Q: A histidine, just beyond two closely spaced cysteines, marks this binding site. It belongs to a DUF3365 domain-containing protein from Acidobacteriota, and the sequence may cover just one domain.

Target: MPSARFASPLLLLLFPAVAAPPPPEDPLPAARAAVASFQQKLQAELLAGLKSAGPPAAIEVCRTKAPEIAAATSHETGFRVGRTAAKLRNPANAPDGWERAALEELGARLAKGEDPASLETSEVVERDGKKVFRYARAIRTAEPCLSCHGATVSPEVAGRLRELYPKDEATGFAVGSLRGIFTVTKPLS

Starting 66-residue minibinder: SKKSRKYRELMAKARKFLLDEELEQFEEFMDQLRKALGYEDDEDFYTDENEELQIAAQVGFMAMLQ

The two are predicted to dock like this:
Amino acid sequence: MPSARFASPLLLLLFPAVAAPPPPEDPLPAARAAVASFQQKLQAELLAGLKSAGPPAAIEVCRTKAPEIAAATSHETGFRVGRTAAKLRNPANAPDGWERAALEELGARLAKGEDPASLETSEVVERDGKKVFRYARAIRTAEPCLSCHGATVSPEVAGRLRELYPKDEATGFAVGSLRGIFTVTKPLS
Amino acid sequence: SKKSRKYRELMAKARKFLLDEELEQFEEFMDQLRKALGYEDDEDFYTDENEELQIAAQVGFMAMLQ
């Protein structure tokens, strides 16, 4: 017997968001997430190094683990994820043609005063009938902290910090200028 | 938020070089580091005795942004 107090709940089908077929996957969020994953892995390695081995070893992580972590992130995502710059001492990491154009674009936008926190560019490119999503996010040159801290650190740590932040003109990076890009290559087809 | 003098000095230096979003990430990183090293209180971690570790953390964090 139905209860007299049972009223049909008002069925609020306000948004049939699940009624439509799934939209095509937007590659931009996936590319941004790949860069975030790379950065999170770098942070985890720095944290582990500072905990287990202290400052000299942790600084070594920043010098040596980045290519390994880039490779791990690339395997996990199925994308190519990494970093590059216009001026590299290791030619194996030299930018390709698209990356050179992205470096030029982002450098010009930074020089015009665009907000460095939002400096990115992406493009769907086609090569031999295959579509590939290319994404780049600017890396700006940060101020070296060594002059602020040199008197309070050991010679070993000071030496490792100078290796991370060399002052030589061969790098060519002014503080606040474009140092390089995070780069993502994601096959679409 | 962290209240110690050493913490405020570290963040003031970091703010000169980090964007707002990066500074938030650095604060989270420093909190994780403190906890990972077993310091329950900021006052036990942000000391002169730990200053080299704090500097290495800041500089290492900035290097990862590059």
């Amino acid at each position: 017997m139905p209860s007299a107090r049972f009223a049909s709940p008002l069925l609020l089908l306000l948004f049939p968001a699940v009624a439509a077929p799934p939209p095509p996957e937007d590659p931009l969020p996936a590319a941004r997430a790949a860069v975030a994953s790379f950065q999170q892995k770098l942070q985890a390695e720095l944290l582990a190094g500072l905990k287990s081995a202290g400052p000299p070893a942790a600084i070594e992580v920043c010098r040596t683990k980045a290519p390994e972590i880039a490779a791990a992130t690339s395997h996990e995502t199925g994308f190519r994820v990494g970093r590059t710059a216009a001026k590299l001492r290791n030619p194996a990491n030299a930018p390709d043609g698209w990356e050179r154009a992205a470096l030029e674009e982002l450098g010009a936008r930074l020089a015009k005063g665009e907000d460095p926190a939002s400096l990115e560019t992406s493009e769907v490119v086609e090569r031999d009938g295959k579509k590939v999503f290319r994404y780049a996010r600017a890396i700006r040159t940060a101020e070296p902290c060594l002059s602020c801290h040199g008197a309070t650190v050991s010679p070993e740590v000071a030496g490792r910090l100078r290796e991370l932040y060399p002052k030589d003109e061969a790098t060519g990076f002014a503080v606040g200028s474009l140092r390089g890009i995070f780069t993502v290559t994601k096959p679409l087809s | 938020s962290k209240k110690s003098r050493k913490y405020r000095e570290l963040m003031a230096k970091a703010r000169k070089f980090l964007l707002d979003e990066e500074l938030e990430q650095f604060e989270e990183f420093m909190d994780q580091l403190r906890k990972a090293l077993g310091y329950e209180d900021d006052e036990d971690f942000y000391t002169d005795e730990n200053e080299e570790l704090q500097i290495a953390a800041q500089v290492g964090f900035m290097a990862m942004l590059q």

What kind of evidence is there?

A: All structures here are modeled, so every effect on binding is a prediction and none is a measurement. The binder meets the target with three helices and adjoining loops. Each candidate makes substitutions in the running best and is compared with it.

Q: What happens with A to G at position 36 and L to M at position 53?

A: A36, in the binder's second helix, grazes target K51, while L53, in the third, rests against target L50 and P55. The candidate is predicted to bind more tightly and becomes the running best, carrying both substitutions forward. G36 and M53 keep the same partners, though contacts shift elsewhere: binder F17, for example, trades target C145 for V175. Flexible methionine may fit its nonpolar patch better, but this pair alone cannot assign credit.

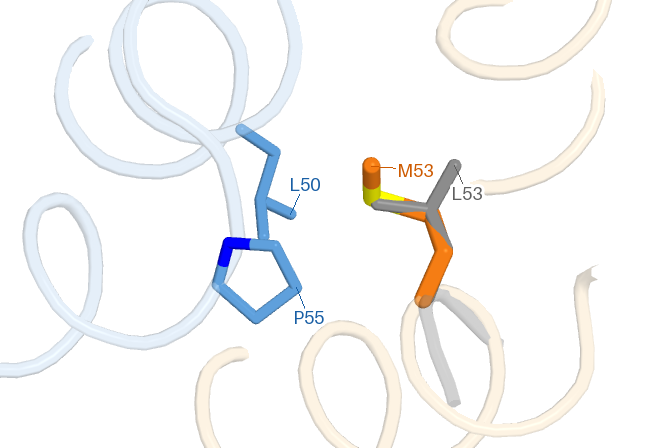
L to M at position 53 beside target L50 and P55, with the old side chain gray, the new one orange and target residues blue. Dashes in these pictures mark polar contacts in a single prediction; only those that persist from model to model count as bonds in the text.

Q: How about L to N at position 33 with E to K at position 52?

A: L33, in the second helix, lies against target L47 and L50. E52, in the third, touches target V153 and V157 and hydrogen-bonds to S154, including its backbone. This is expected to be a much weaker binder, and it has no reliable modeled position on the target. Asparagine puts a polar group against leucines, and lysine cannot accept hydrogen bonds as glutamate does. Either could be responsible.

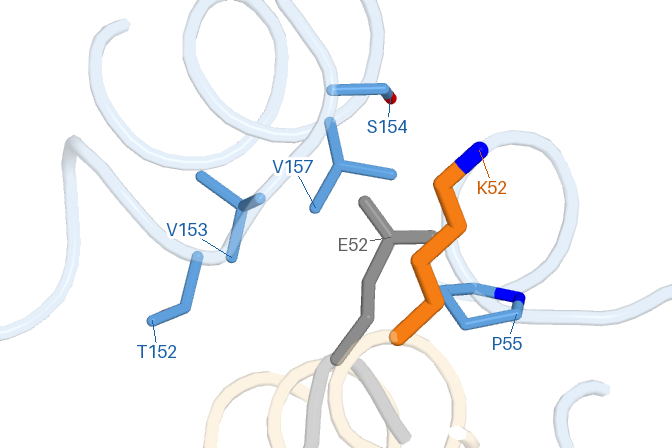
E to K at position 52, superimposed on the earlier design's pose, near target P55, T152, V153, S154 and V157.

Q: What does F to V at position 29 do?

A: F29 extends from the second helix across target Q43, L46, L47 and L50. With valine, the design is predicted to bind far more weakly. No dependable placement emerges. Valine is nonpolar too, but probably too small to cover the stretch of target helix that the ring spans.

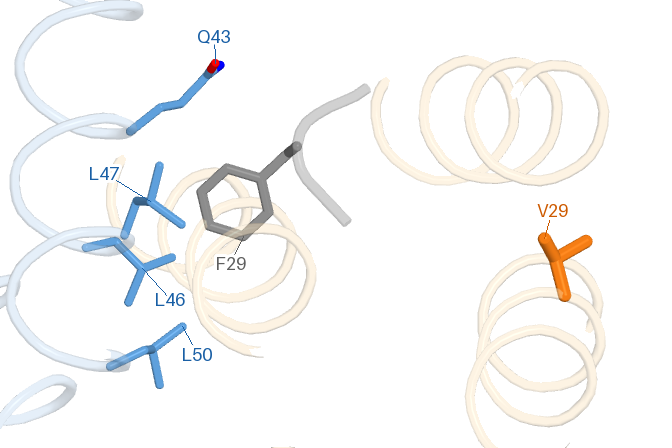
F to V at position 29, superimposed on the earlier design's pose, near target Q43, L46, L47 and L50.

Q: And E to K at position 22?

A: E22, in the second helix, forms a salt bridge with target R140. A much weaker binder is expected, and how it would sit is uncertain. Reversing the charge likely replaces attraction to the arginine with repulsion.

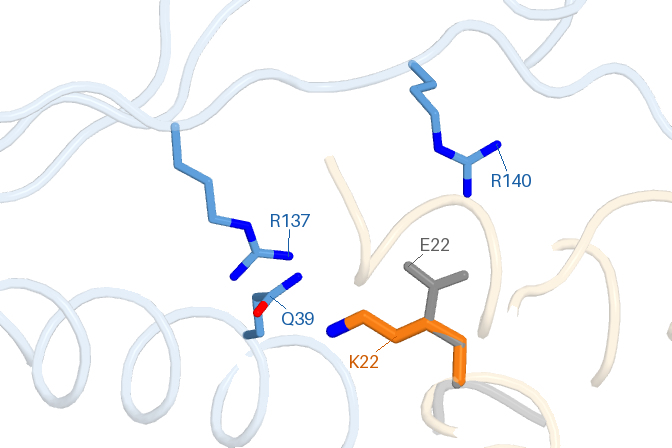
E to K at position 22, superimposed on the earlier design's pose, near target Q39, R137 and R140.

Q: What about L to M at position 37?

A: L37, in the second helix, leans on target K51, whose side chain has a nonpolar stem. The candidate is predicted to bind more weakly. M37 still meets K51, so the contacts offer no clear explanation, though leucine's branched shape may fit better.

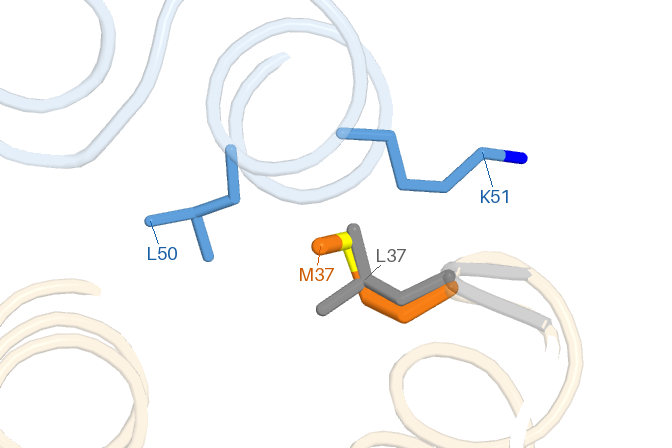
L to M at position 37 beside target L50 and K51.

Q: Suppose the substitutions are K to E at position 13 and F to I at position 29?

A: K13, in the first helix, touches target H149, and F29 covers target Q43, L46, L47 and L50. Together they give what is expected to be a far weaker binder. E13 gains a hydrogen bond to H149, while I29 retains Q43 and L47 but loses L46 and L50. That reduced coverage fits the valine result, although a cost from E13 cannot be excluded.

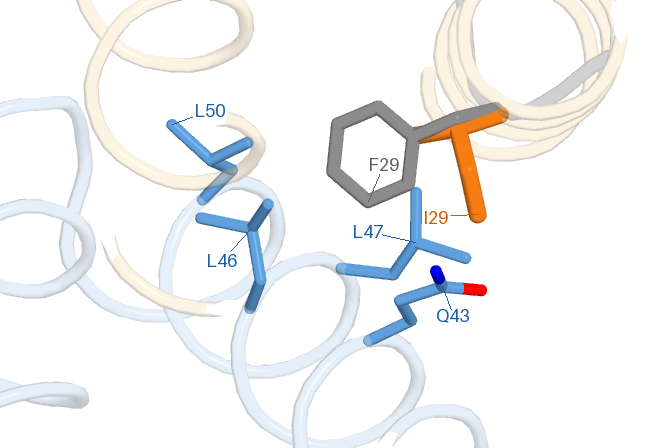
F to I at position 29 beside target Q43, L46, L47 and L50.

Q: How does L to N at position 37 fare with Q to I at position 66?

A: L37 rests on target K51. Q66, at the binder's tip, touches target I139 and A142 and makes a backbone hydrogen bond to R83. This candidate is predicted to bind much more weakly. N37 only brushes K51, and I66 lacks the hydrogen bond and merely skims target I139, R140 and R179. Binder M53 also loses target P55, and binder M62 loses target P144. Both substituted sites loosen, so either may contribute.

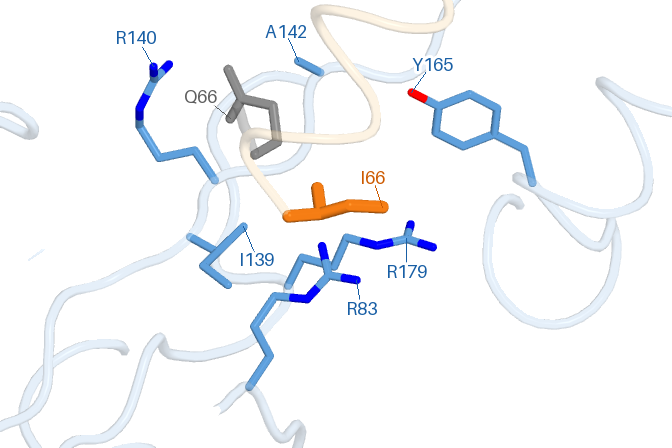
Q to I at position 66 near target R83, I139, R140, A142, Y165 and R179.

Q: What of G to A at position 36, restoring the starting residue?

A: G36 has only a glancing contact with target K51. The design is predicted to bind about as tightly, and the running best keeps glycine. A36 lightly touches target L47 and K51, with small gains and losses elsewhere. This position seems to tolerate either small residue, which points to M53 as the source of the earlier gain.

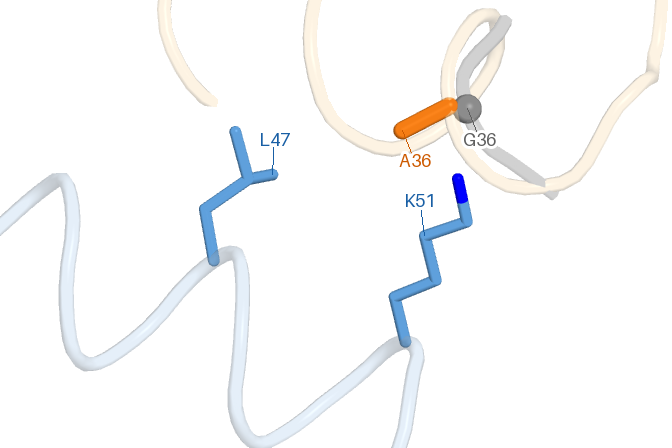
G to A at position 36 beside target L47 and K51.

Q: And L to Q at position 33?

A: L33 sits against target L47 and L50. With glutamine there, the design is expected to be a far weaker binder, and its placement cannot be trusted. This substitution stands alone, and it agrees with the asparagine candidate: a polar amide seems a poor partner for these leucines.

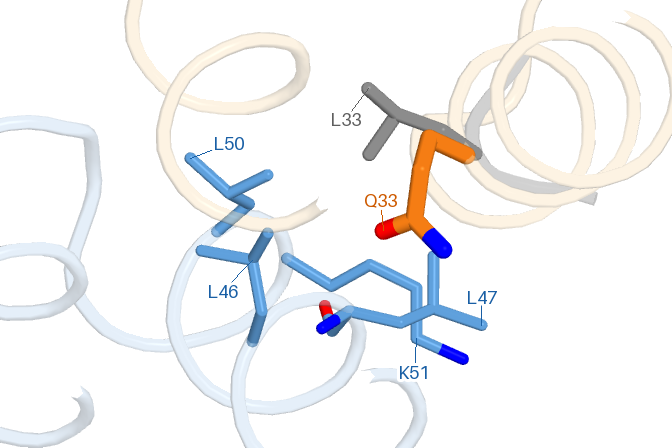
L to Q at position 33, superimposed on the earlier design's pose, near target L46, L47, L50 and K51.

Q: What follows from F to K at position 29 and M to F at position 62?

A: F29 spans the target's leucine-rich helix, and M62, in the binder's third helix, touches target P144. The candidate is predicted to bind much more weakly, with no convincing bound arrangement. Lysine removes the ring and brings charge to a nonpolar surface, which could be enough. The effect of F62 cannot be separated out.

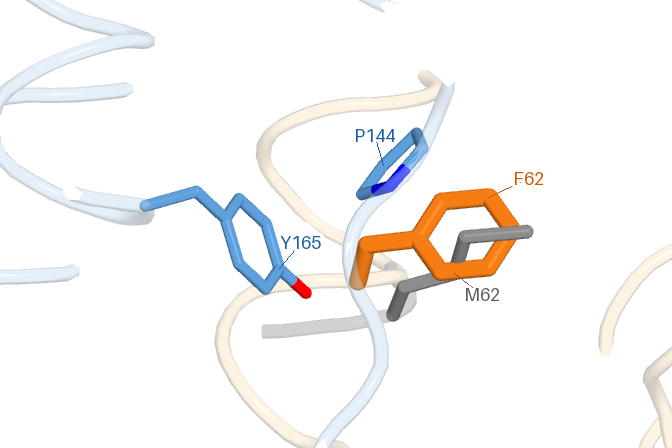
M to F at position 62, superimposed on the earlier design's pose, near target P144 and Y165.

Q: What about M to L at position 53, its starting residue?

A: M53 contacts target L50 and P55. A weaker binder is expected with leucine. L53 touches the same residues, and binder V59 even gains a backbone hydrogen bond to target Y165. This comparison isolates methionine as the favored residue, perhaps because its unbranched chain settles in more easily, though the contacts do not show why.

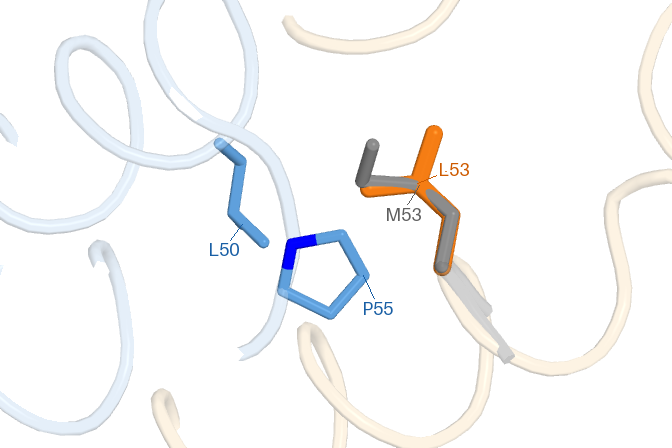
M to L at position 53 beside target L50 and P55.

Q: How does K to F at position 13 turn out?

A: K13 lies against target H149. The candidate is predicted to bind more weakly. F13 reaches target P144 and C148 as well as H149, so lost contact is not the explanation. Touching more of the target does not guarantee a better fit.

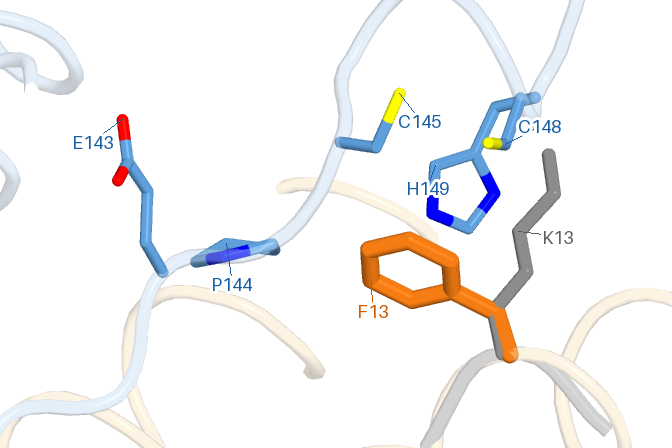
K to F at position 13 near target E143, P144, C145, C148 and H149.

Q: And G to P at position 60?

A: G60, within the third helix, just grazes target L46. The proline version is expected to be a much weaker binder, and the modeling finds no reliable way to seat it. Proline lacks the backbone NH needed for helical hydrogen bonding, so it probably distorts a helix that carries much of the interface.

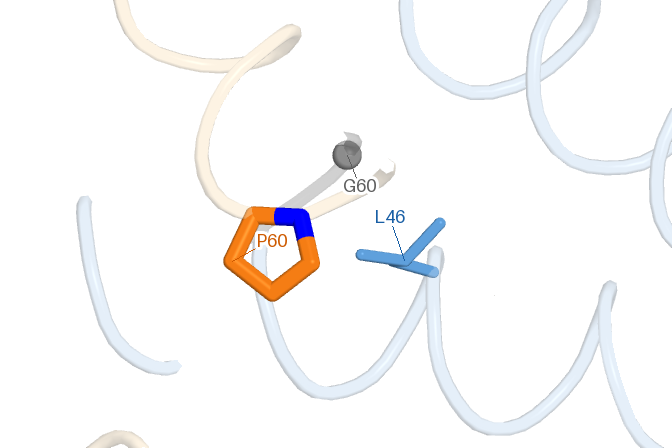
G to P at position 60, superimposed on the earlier design's pose, near target L46.

Q: What does L to F at position 37 bring?

A: L37 nestles against target K51. With phenylalanine, the design is predicted to bind far more weakly. F37 still touches K51, but binder K13 loses target H149 and binder A63 loses its nonpolar contact with target Y165. The ring may nudge the binder out of place. Given methionine and asparagine too, this spot appears to prefer leucine's particular shape.

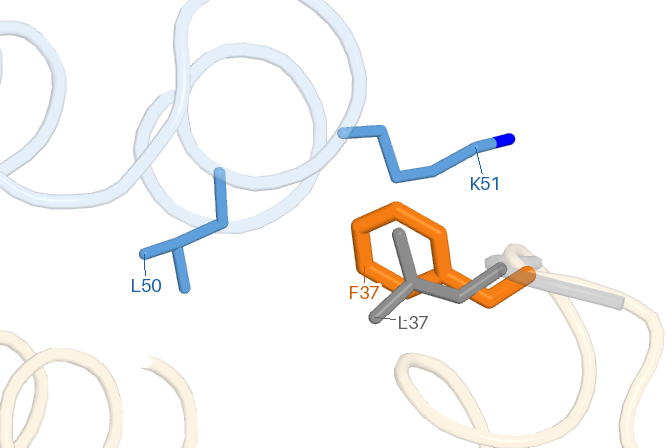
L to F at position 37 beside target L50 and K51.

Q: What about R to N at position 8 with L to D at position 19?

A: R8, in the first helix, has no consistent target contact. L19, in the following loop, touches target P116, A117 and R140. The result is expected to be a weaker binder. N8 also stays clear of the target, while D19 forms a salt bridge with R140 but loses P116 and A117. The bridge may not repay the lost nonpolar contact, though N8 could also destabilize its helix.

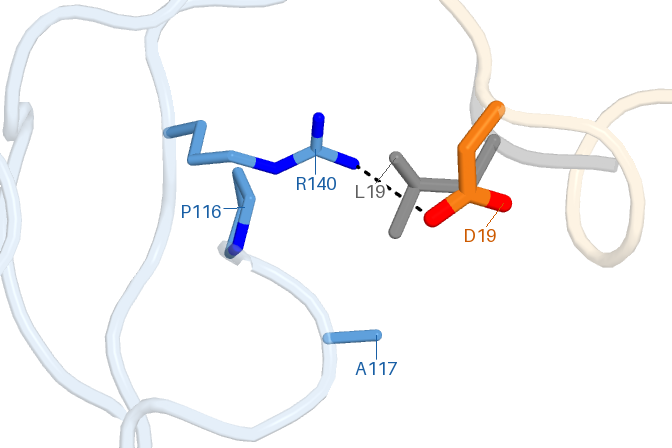
L to D at position 19 beside target P116, A117 and R140.

Q: And V to L at position 59?

A: V59, in the third helix, meets target P144, L161 and Y165. This candidate is predicted to bind more tightly, so it becomes the running best and L59 is carried forward. Leucine keeps P144 and L161 and now engages Y165 through a backbone hydrogen bond. Binder K13 loses target H149, and binder M64 loses target L46. That hydrogen bond also appears in candidates predicted to bind more weakly, so a likelier reason is leucine's longer reach or greater ease in a helix.

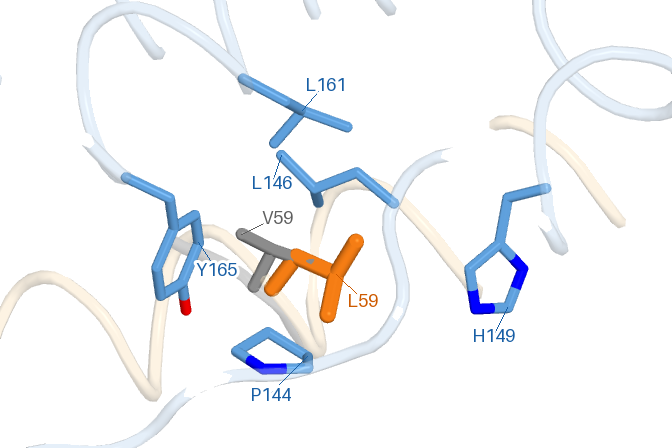
V to L at position 59 near target P144, L146, H149, L161 and Y165.

Q: What happens with E to Q at position 22 and L to I at position 59?

A: E22 pairs with target R140, while L59 touches target P144 and L161 and hydrogen-bonds to Y165 through the backbone. A far weaker binder is expected. Q22 has no lasting target contact, and I59 adds target L146 but loses the bond to Y165. Losing the salt bridge fits the lysine result at position 22. Isoleucine, like valine, branches close to the backbone and may also suit the helix less well, but the two effects are not separated.

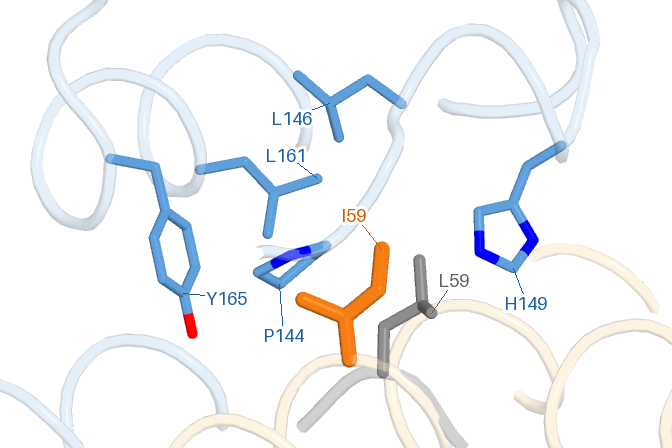
L to I at position 59 near target P144, L146, H149, L161 and Y165.

Q: Which design is best overall?

A: It is the one with A to G at position 36, L to M at position 53 and V to L at position 59. It is predicted to bind far more tightly than the starting design, and its interface is modeled with confidence.

Final design: SKKSRKYRELMAKARKFLLDEELEQFEEFMDQLRKGLGYEDDEDFYTDENEEMQIAAQLGFMAMLQ

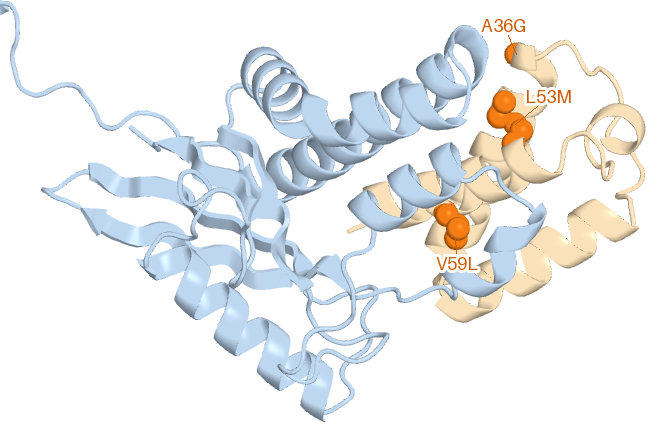
The whole final complex, with the target pale blue, the binder pale orange and side chains that differ from the start as orange spheres.

Q: What does this target want from a binder?

A: The predictions favor nonpolar side chains of the right shape along the target helix from Q43 to K51: a large ring at binder position 29, and leucine at 33 and 37. They favor methionine at 53 against target L50 and P55, leucine at 59 against target P144 and L161, and a negative charge at 22 facing target R140. Position 36 accepts glycine or alanine. Binder L19, E52 and Q66 also look worth keeping, though each is changed only alongside another residue.

The predictions argue against smaller or charged residues at 29, polar ones at 33, rings at 13 or 37, loss of the acid at 22 and proline at 60. A new contact or salt bridge does not by itself make a design a stronger predicted binder.